Q: The target is the cytotoxic translational repressor of an Alphaproteobacteria toxin-antitoxin stability system, possibly just one domain: MHTVIETPAYLASAKDENVTEEERNEIVSFLASNPDAGDIMAGTGGARKLRFGGRGKGKSGGYRIITFYADEDIPVFLLDIYRKDTQANLSKAERNELRKILTALPQAWRESVSKQVKKLRSRK

The starting design is a 73-residue minibinder: GLTFTKKQVEKIAKEIEENDPDLDSFFVSIIDLMYLFLKLYKKEDAYFRVYMSDEDMKEMKKAIKEDVGVEVN

A model of the two together, with the target as the first chain:
């Protein structure tokens, strides 16, 4: 089971779109087991767009979920969610901001892990 | 999942940097990433939810309370 982190932007968007707690739990459970789901979005530094939920008679549309998963030892980040019916493309500014954040995350994780390994060796 | 408010992340990250509490390295790395995210994402009422195994969430909550003095839910 992969660690999944719901970011402030994702949580705000989910509230705005009236995503239920049950739906949020389903999304988390799916990504914990399928962290590399979805397709890489060009120009974002590795964000993925995942189509989630049914379409057809029982549902007027599904969700698009923006995720980030860089490596198997790094948590999956939920970055944004929107309904297909209300889909807005990310602006160039939004894509550039995501690119800055997502470019920094894998290195920051590896640096944090390296720092902790060094501290443990120093304490012992 | 565990909920981390902006204030909680900031306090825990500061305590980690200043006092080097005895926390699991994986938990520290999660806090460090959330803190980085907050530096780049400037909303006052920002919070995160973190999902991991029930055992790990229980252990993280306990460790942060005992070694940092912060109660997360």
């Amino acid at each position: 089971m992969h660690t999944v982190i719901e970011t402030p932007a994702y949580l705000a968007s989910a509230k705005d779109e009236n995503v239920t707690e049950e739906e949020r739990n389903e999304i988390v459970s799916f990504l914990a087991s399928n962290p590399d789901a979805g397709d890489i979005m060009a120009g974002t530094g590795g964000a993925r767009k995942l189509r989630f939920g049914g379409r057809g008679k029982g549902k007027s549309g599904g969700y698009r979920i923006i995720t980030f998963y860089a490596d198997e030892d790094i948590p999956v980040f939920l970055l944004d969610i929107y309904r297909k019916d209300t889909q807005a493309n990310l602006s160039k500014a939004e894509r550039n901001e995501l690119r800055k954040i997502l470019t920094a995350l894998p290195q920051a994780w590896r640096e944090s892990v390296s720092k902790q390994v060094k501290k443990l060796r120093s304490r012992k | 999942g565990l909920t981390f408010t902006k204030k909680q992340v900031e306090k825990i990250a500061k305590e980690i940097e200043e006092n080097d509490p005895d926390l699991d390295s994986f938990f520290v790395s999660i806090i460090d990433l959330m803190y980085l995210f907050l530096k780049l994402y400037k909303k006052e009422d920002a919070y995160f939810r973190v999902y991991m195994s029930d055992e790990d969430m229980k252990e993280m909550k306990k460790a942060i309370k005992e070694d940092v003095g912060v109660e997360v839910n």

Where do they meet?

A: The binder's second strand pairs with target Val4 and Glu6. Its second helix lies against a largely hydrophobic surface including target Phe77, Ile101, Leu105 and Trp109, and the preceding acidic loop meets target Lys119 and Arg123. All structures and outcomes here are model predictions, not measurements, and real binding may differ.

Q: Each mutant alters the binder and is compared with the parent, the best design so far. Is Met52→His worth pursuing for binding?

A: No, it is predicted to bind worse. Met52, just past the second strand, rests against target Thr3. Histidine keeps that contact and adds a hydrogen bond, which perhaps fails to repay the cost of shedding water from a polar ring.

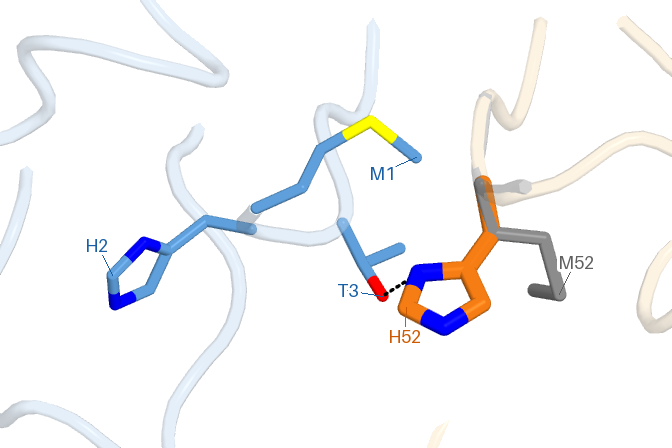
Met52→His beside target Met1, His2 and Thr3, with the old side chain gray, the new one orange and target residues blue. Each close-up shows one of several predicted models, with close polar atoms joined by dashes; the text follows the consensus of the predictions, so the two can differ.

Q: Does Tyr51→His reduce affinity?

A: No, predicted affinity seems steady. Both rings hydrogen-bond to target Glu6 and lie against Glu6 and Val28, while the backbone stays paired with target Val4. Histidine also touches Val4, and binder Arg49 gains a salt bridge to target Glu21, without net benefit.

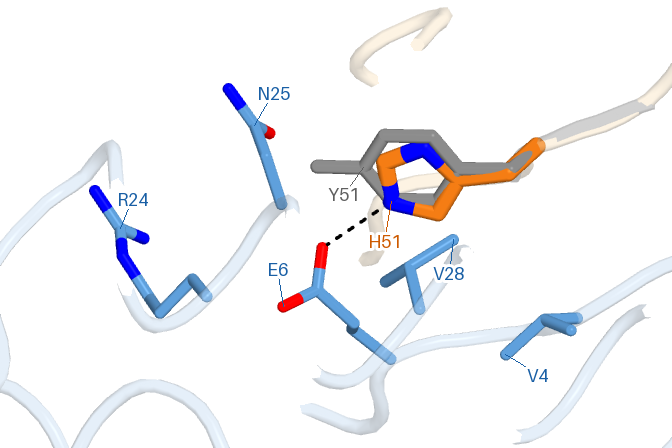
Tyr51→His with target Val4, Glu6 and Val28.

Q: Is binding diminished in Asp22→Glu/Leu40→Met?

A: No, it is predicted to be undiminished. Loop residue 22 keeps its salt bridge to target Arg123, and helix residue 40 still meets target Ile101. Both replacements preserve the original chemistry.

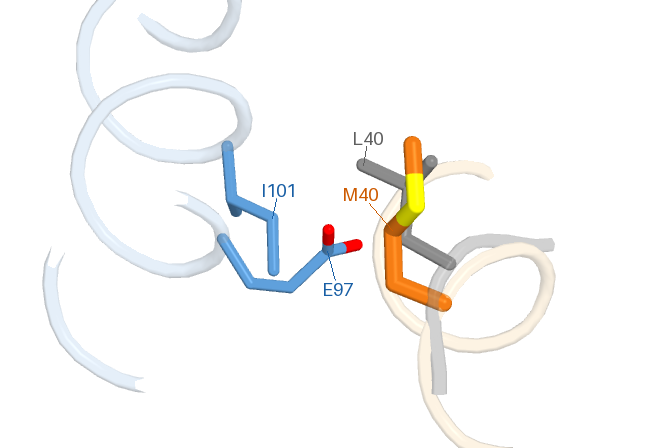
Leu40→Met with target Glu97 and Ile101.

Q: Does Phe48→Ile/Val50→Met outperform the parent?

A: No, computed binding is on par. On the strand, Ile48 keeps phenylalanine's contacts with target Thr7 and Pro8 and adds Ile5, while residue 50 shifts from Ile5 to target Thr3. Neighboring contacts reshuffle too, suggesting this face accepts different hydrophobic shapes.

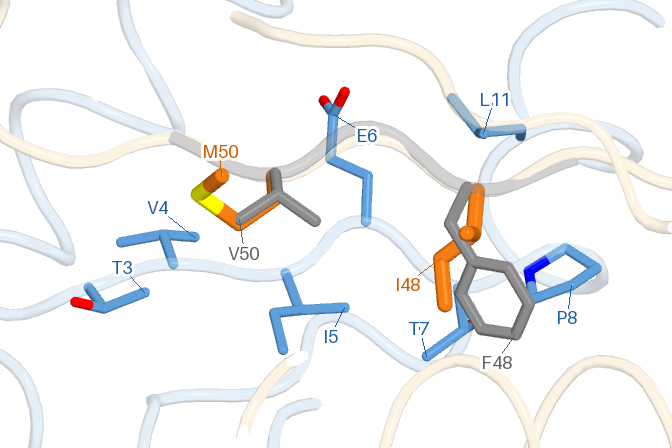
Phe48→Ile/Val50→Met with target Thr3, Ile5, Thr7 and Pro8.

Q: Would Pro21→Val make binding worse or better?

A: Neither, by prediction. Neither residue touches the target consistently from this loop position. Binder Asp20 stops packing against target Lys119, apparently at little cost.

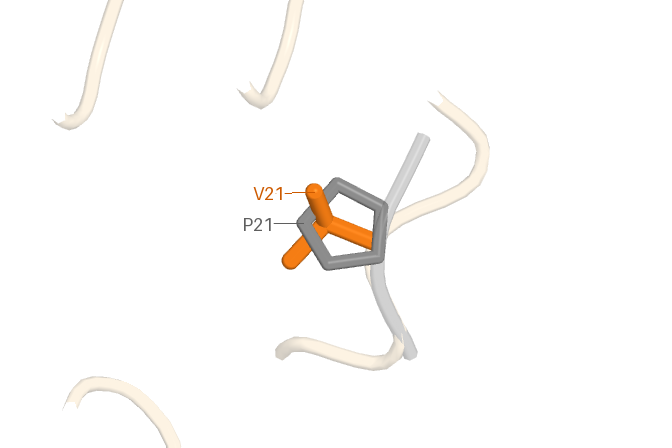
Pro21→Val, with no target residue close enough to draw.

Q: Is Leu33→Thr/Tyr41→Asp worth pursuing?

A: Yes, it is predicted to bind better, and becomes the parent. In the second helix, Thr33 retains leucine's contacts with target Phe77, Leu105 and Trp109 but gives up Ala108. In the following loop, Asp41 only grazes target Pro8 and Ala9, where tyrosine rested. Smaller side chains may let the helix settle more comfortably, but the contacts don't explain the gain, and neither replacement can be credited alone.

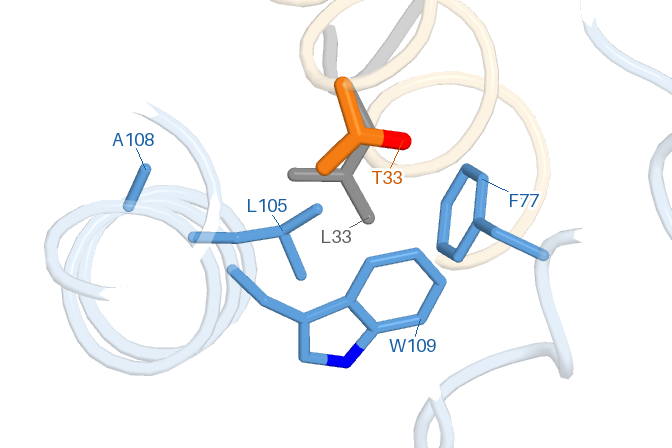
Leu33→Thr with target Phe77, Leu105, Ala108 and Trp109.

Q: Does Leu36→Phe lower affinity?

A: No, modelled affinity holds steady. This helix residue trades target Ile101 for Ala104 and Ala108, keeping Leu105. The binder gains polar contacts with target Lys115 and Lys119, but its Thr33 leaves target Trp109 and its Phe37 leaves Ile101, so the changes may cancel.

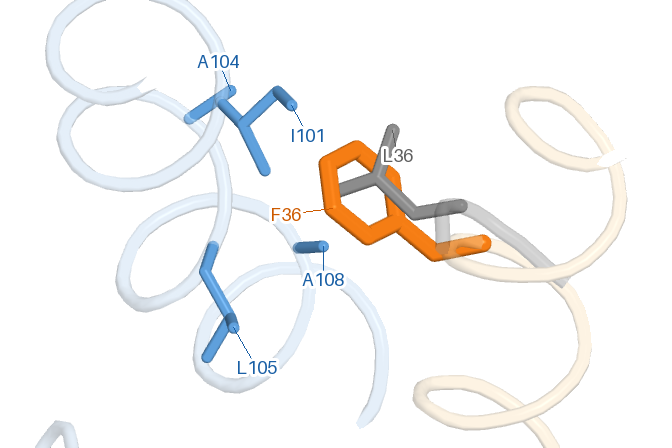
Leu36→Phe with target Ile101, Ala104, Leu105 and Ala108.

Q: Is binding diminished by Ser53→Ala?

A: No, it is expected to hold. Either loop residue merely brushes target Met1, so the hydroxyl seems dispensable.

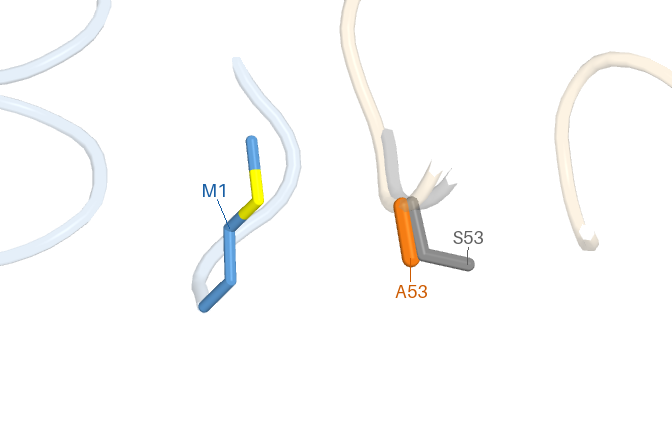
Ser53→Ala beside target Met1.

Q: Does Leu36→Ala outperform the parent?

A: No, predicted binding is on par. Alanine gives up target Ile101 and Leu105 and scarcely reaches Ala108. Binder Ser29 loses its hydrogen bond to target Ser112, while backbone hydrogen bonds to target Gln116 and Lys119 appear. In this parent, size at position 36 seems to matter little.

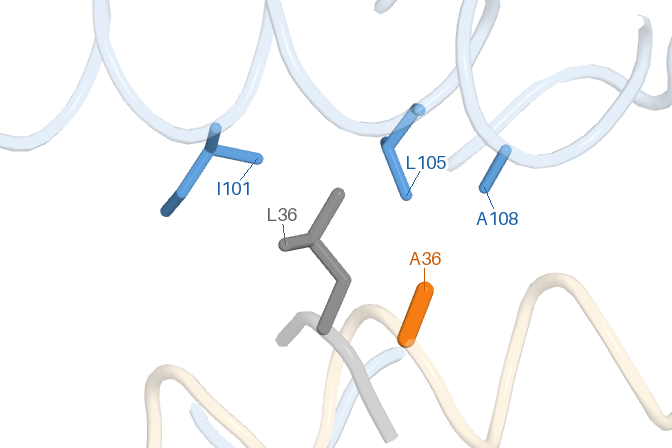
Leu36→Ala with target Ile101, Leu105 and Ala108.

Q: Would Ser25→Tyr make binding worse or better?

A: Neither, the model suggests. Serine, near the start of the second helix, touches target Gln116. Tyrosine also reaches Val113, but that extra contact brings no evident benefit.

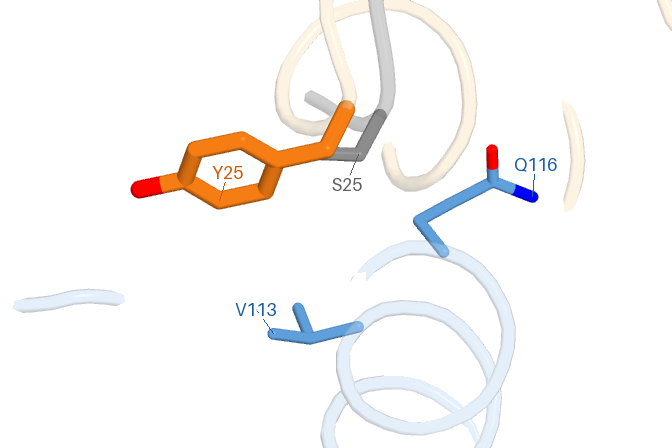
Ser25→Tyr with target Val113 and Gln116.

Q: Is Tyr51→His worth pursuing in the current parent?

A: Not for binding, which is predicted to be unchanged. Histidine reproduces tyrosine's contacts with target Val4, Glu6 and Val28. Binder Arg49 adds salt bridges to target Glu6 and Glu21, which may be too exposed to water to contribute much.

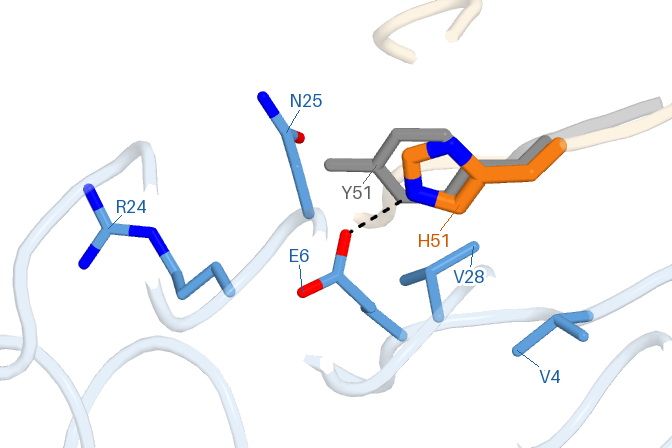
Tyr51→His with target Val4, Glu6 and Val28.

Q: Does Phe37→Asn reduce affinity?

A: Yes, predicted affinity falls. From the second helix, Phe37 fills a mostly hydrophobic pocket formed by target Thr7, Phe77, Leu79, Ile101 and Leu105. Small, polar asparagine only skims it, probably leaving it underfilled. Binder Thr33 also loses target Trp109.

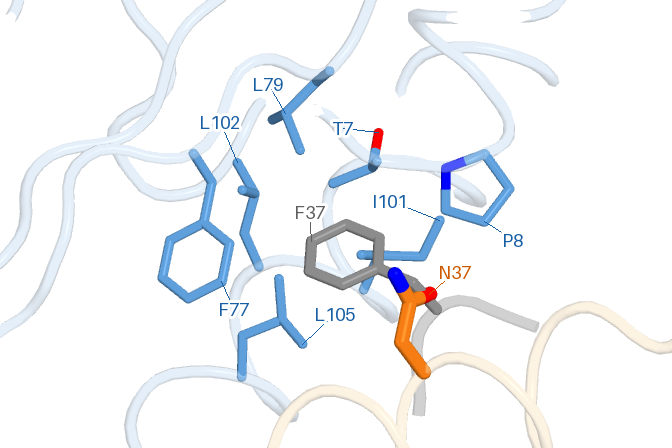
Phe37→Asn with target Thr7, Phe77, Leu79, Ile101 and Leu105.

Q: Is binding diminished in Phe37→Val/Phe48→Asp?

A: Yes, predicted binding is greatly diminished, and the model finds no reliable placement for the binder. Valine is probably too short for the pocket, while aspartate puts a charge where a ring covered target Thr7 and Pro8. Their separate effects are unknown.

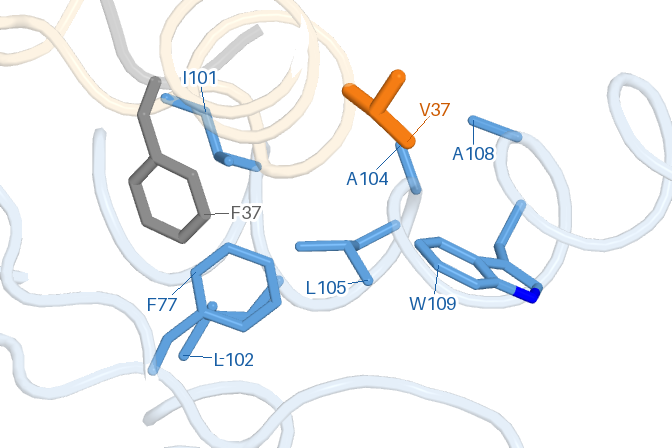
Phe37→Val laid onto the parent's pose, with target Phe77, Ile101, Leu102 and Leu105.

Q: Does Ser25→Pro outperform the parent?

A: Yes, it is predicted to bind better, and becomes the new parent. Where serine met only target Gln116, proline also nestles against Val113, Val117 and Leu120. Binder Pro21 gains backbone hydrogen bonds to target Gln116 and Lys119, and binder Asp22 meets Leu120, though binder Leu40 leaves target Ile101. Proline suits a helix's first turn, and its compact, rigid ring may fit this patch and steady the loop in a way tyrosine cannot.

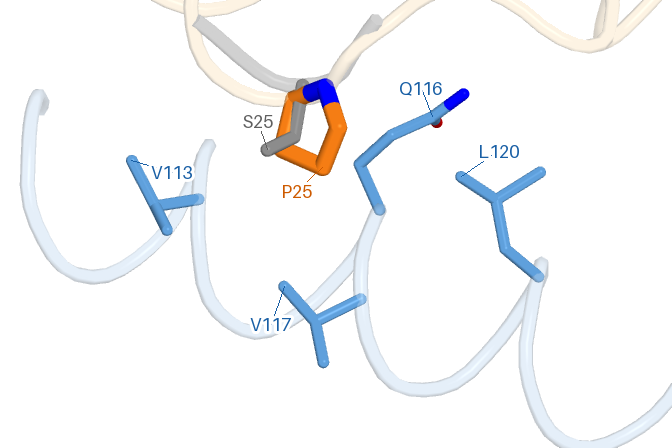
Ser25→Pro with target Val113, Gln116, Val117 and Leu120.

Q: Would Phe37→Leu/Lys39→Glu make binding worse or better?

A: Worse, by prediction. Leucine keeps target Phe77 and Leu105 but loses Thr7, Leu79, Ile101 and Leu102. Lys39, in the same helix, barely reaches target Glu97, and glutamate makes no lasting contact. The new loop contacts of binder Pro21 and Asp22 also vanish. An underfilled pocket is plausible, though charge repulsion could contribute.

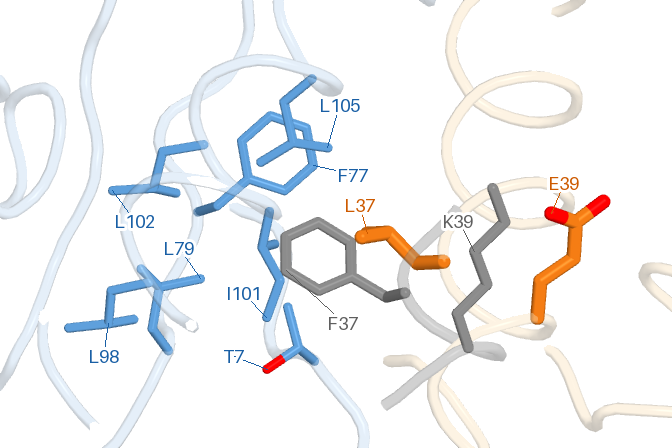
Phe37→Leu/Lys39→Glu with target Phe77, Leu79, Ile101, Leu102 and Leu105.

Q: Is Tyr51→His worth pursuing alongside Pro25?

A: No, here it is predicted to bind worse. Local contacts are preserved, and binder Arg49 again reaches target Glu21. Yet those distant loop contacts disappear, and binder Leu40 returns to target Ile101. A replacement tolerated in earlier parents may disturb this one's seating, though the local contacts don't show how.

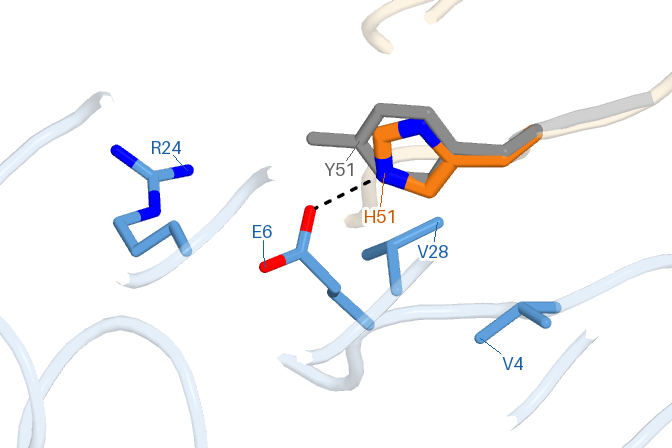
Tyr51→His with target Val4, Glu6, Arg24 and Val28.

Q: Does Leu36→Phe reduce this parent's affinity?

A: Yes, computed affinity drops. Leucine now only grazes the target, whereas phenylalanine presses against target Ile101, Ala104 and Leu105. Again binder Leu40 regains Ile101 and the loop contacts go. The ring may shift the helix away from an arrangement that the earlier parent never had.

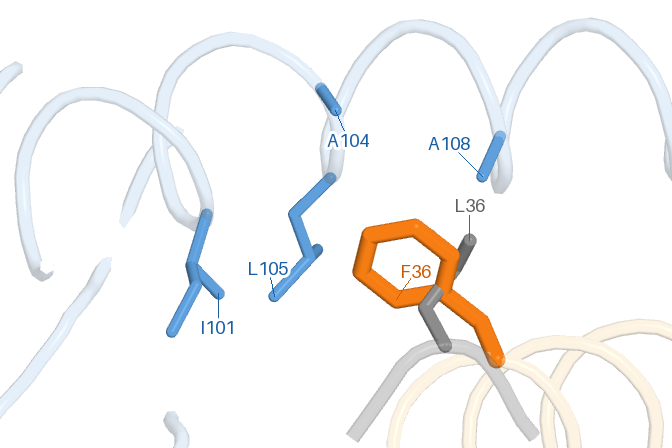
Leu36→Phe with target Ile101, Ala104 and Leu105.

Q: Is binding diminished in Leu36→Phe/Asp67→Asn?

A: Yes, it is predicted to weaken. Phe36 hardly touches target Ile101 and Ala104, and residue 67, in the third helix, has no stable target contact either way. The same loop contacts are lost. Since Leu36→Phe alone also fares worse, it is the likelier cause.

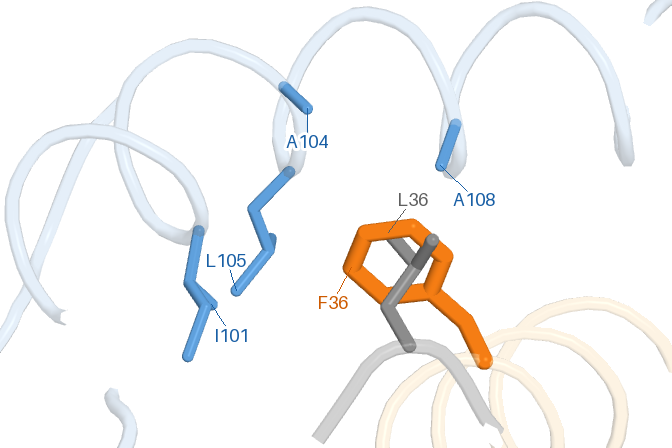
Leu36→Phe with target Ile101, Ala104, Leu105 and Ala108.

Q: Which design is best overall?

A: The one carrying Ser25→Pro/Leu33→Thr/Tyr41→Asp, which has a confidently modelled interface and is predicted to bind better than the start: GLTFTKKQVEKIAKEIEENDPDLDPFFVSIIDTMYLFLKLDKKEDAYFRVYMSDEDMKEMKKAIKEDVGVEVN

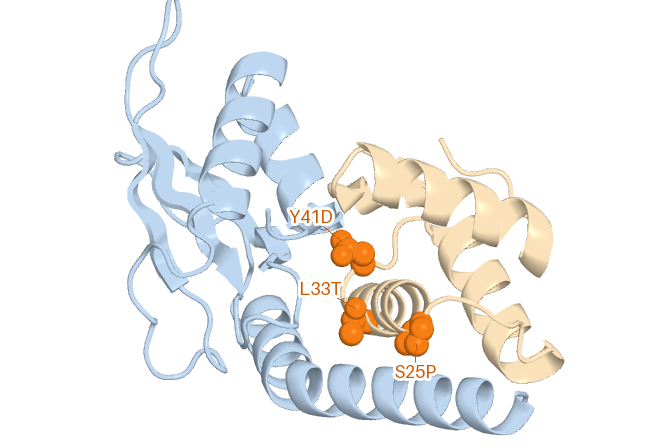
The final complex, with the target pale blue, the binder pale orange and side chains that differ from the start as orange spheres.

Q: What does this target want from a binder?

A: The predictions favor a large aromatic side chain at binder position 37, filling the pocket around target Phe77, Leu79, Ile101 and Leu105. They favor proline at 25 against target Val113, Val117 and Leu120, with the preceding loop hydrogen-bonded to target Gln116 and Lys119 and an acidic residue facing Arg123. Threonine at 33 and aspartate at 41 are favored as a pair. Binder Phe26, Ser29 and Ile30 cover target Trp109, although no mutant probes them.

Along the strand paired with target Val4 and Glu6, the predictions favor hydrophobic side chains at binder positions 48 and 50, followed by Tyr51 and Met52. They disfavor small or polar residues at 37, histidine at 52 and, once Pro25 is present, phenylalanine at 36 or histidine at 51. An added local contact is not expected to help if it costs the loop its hold on the target.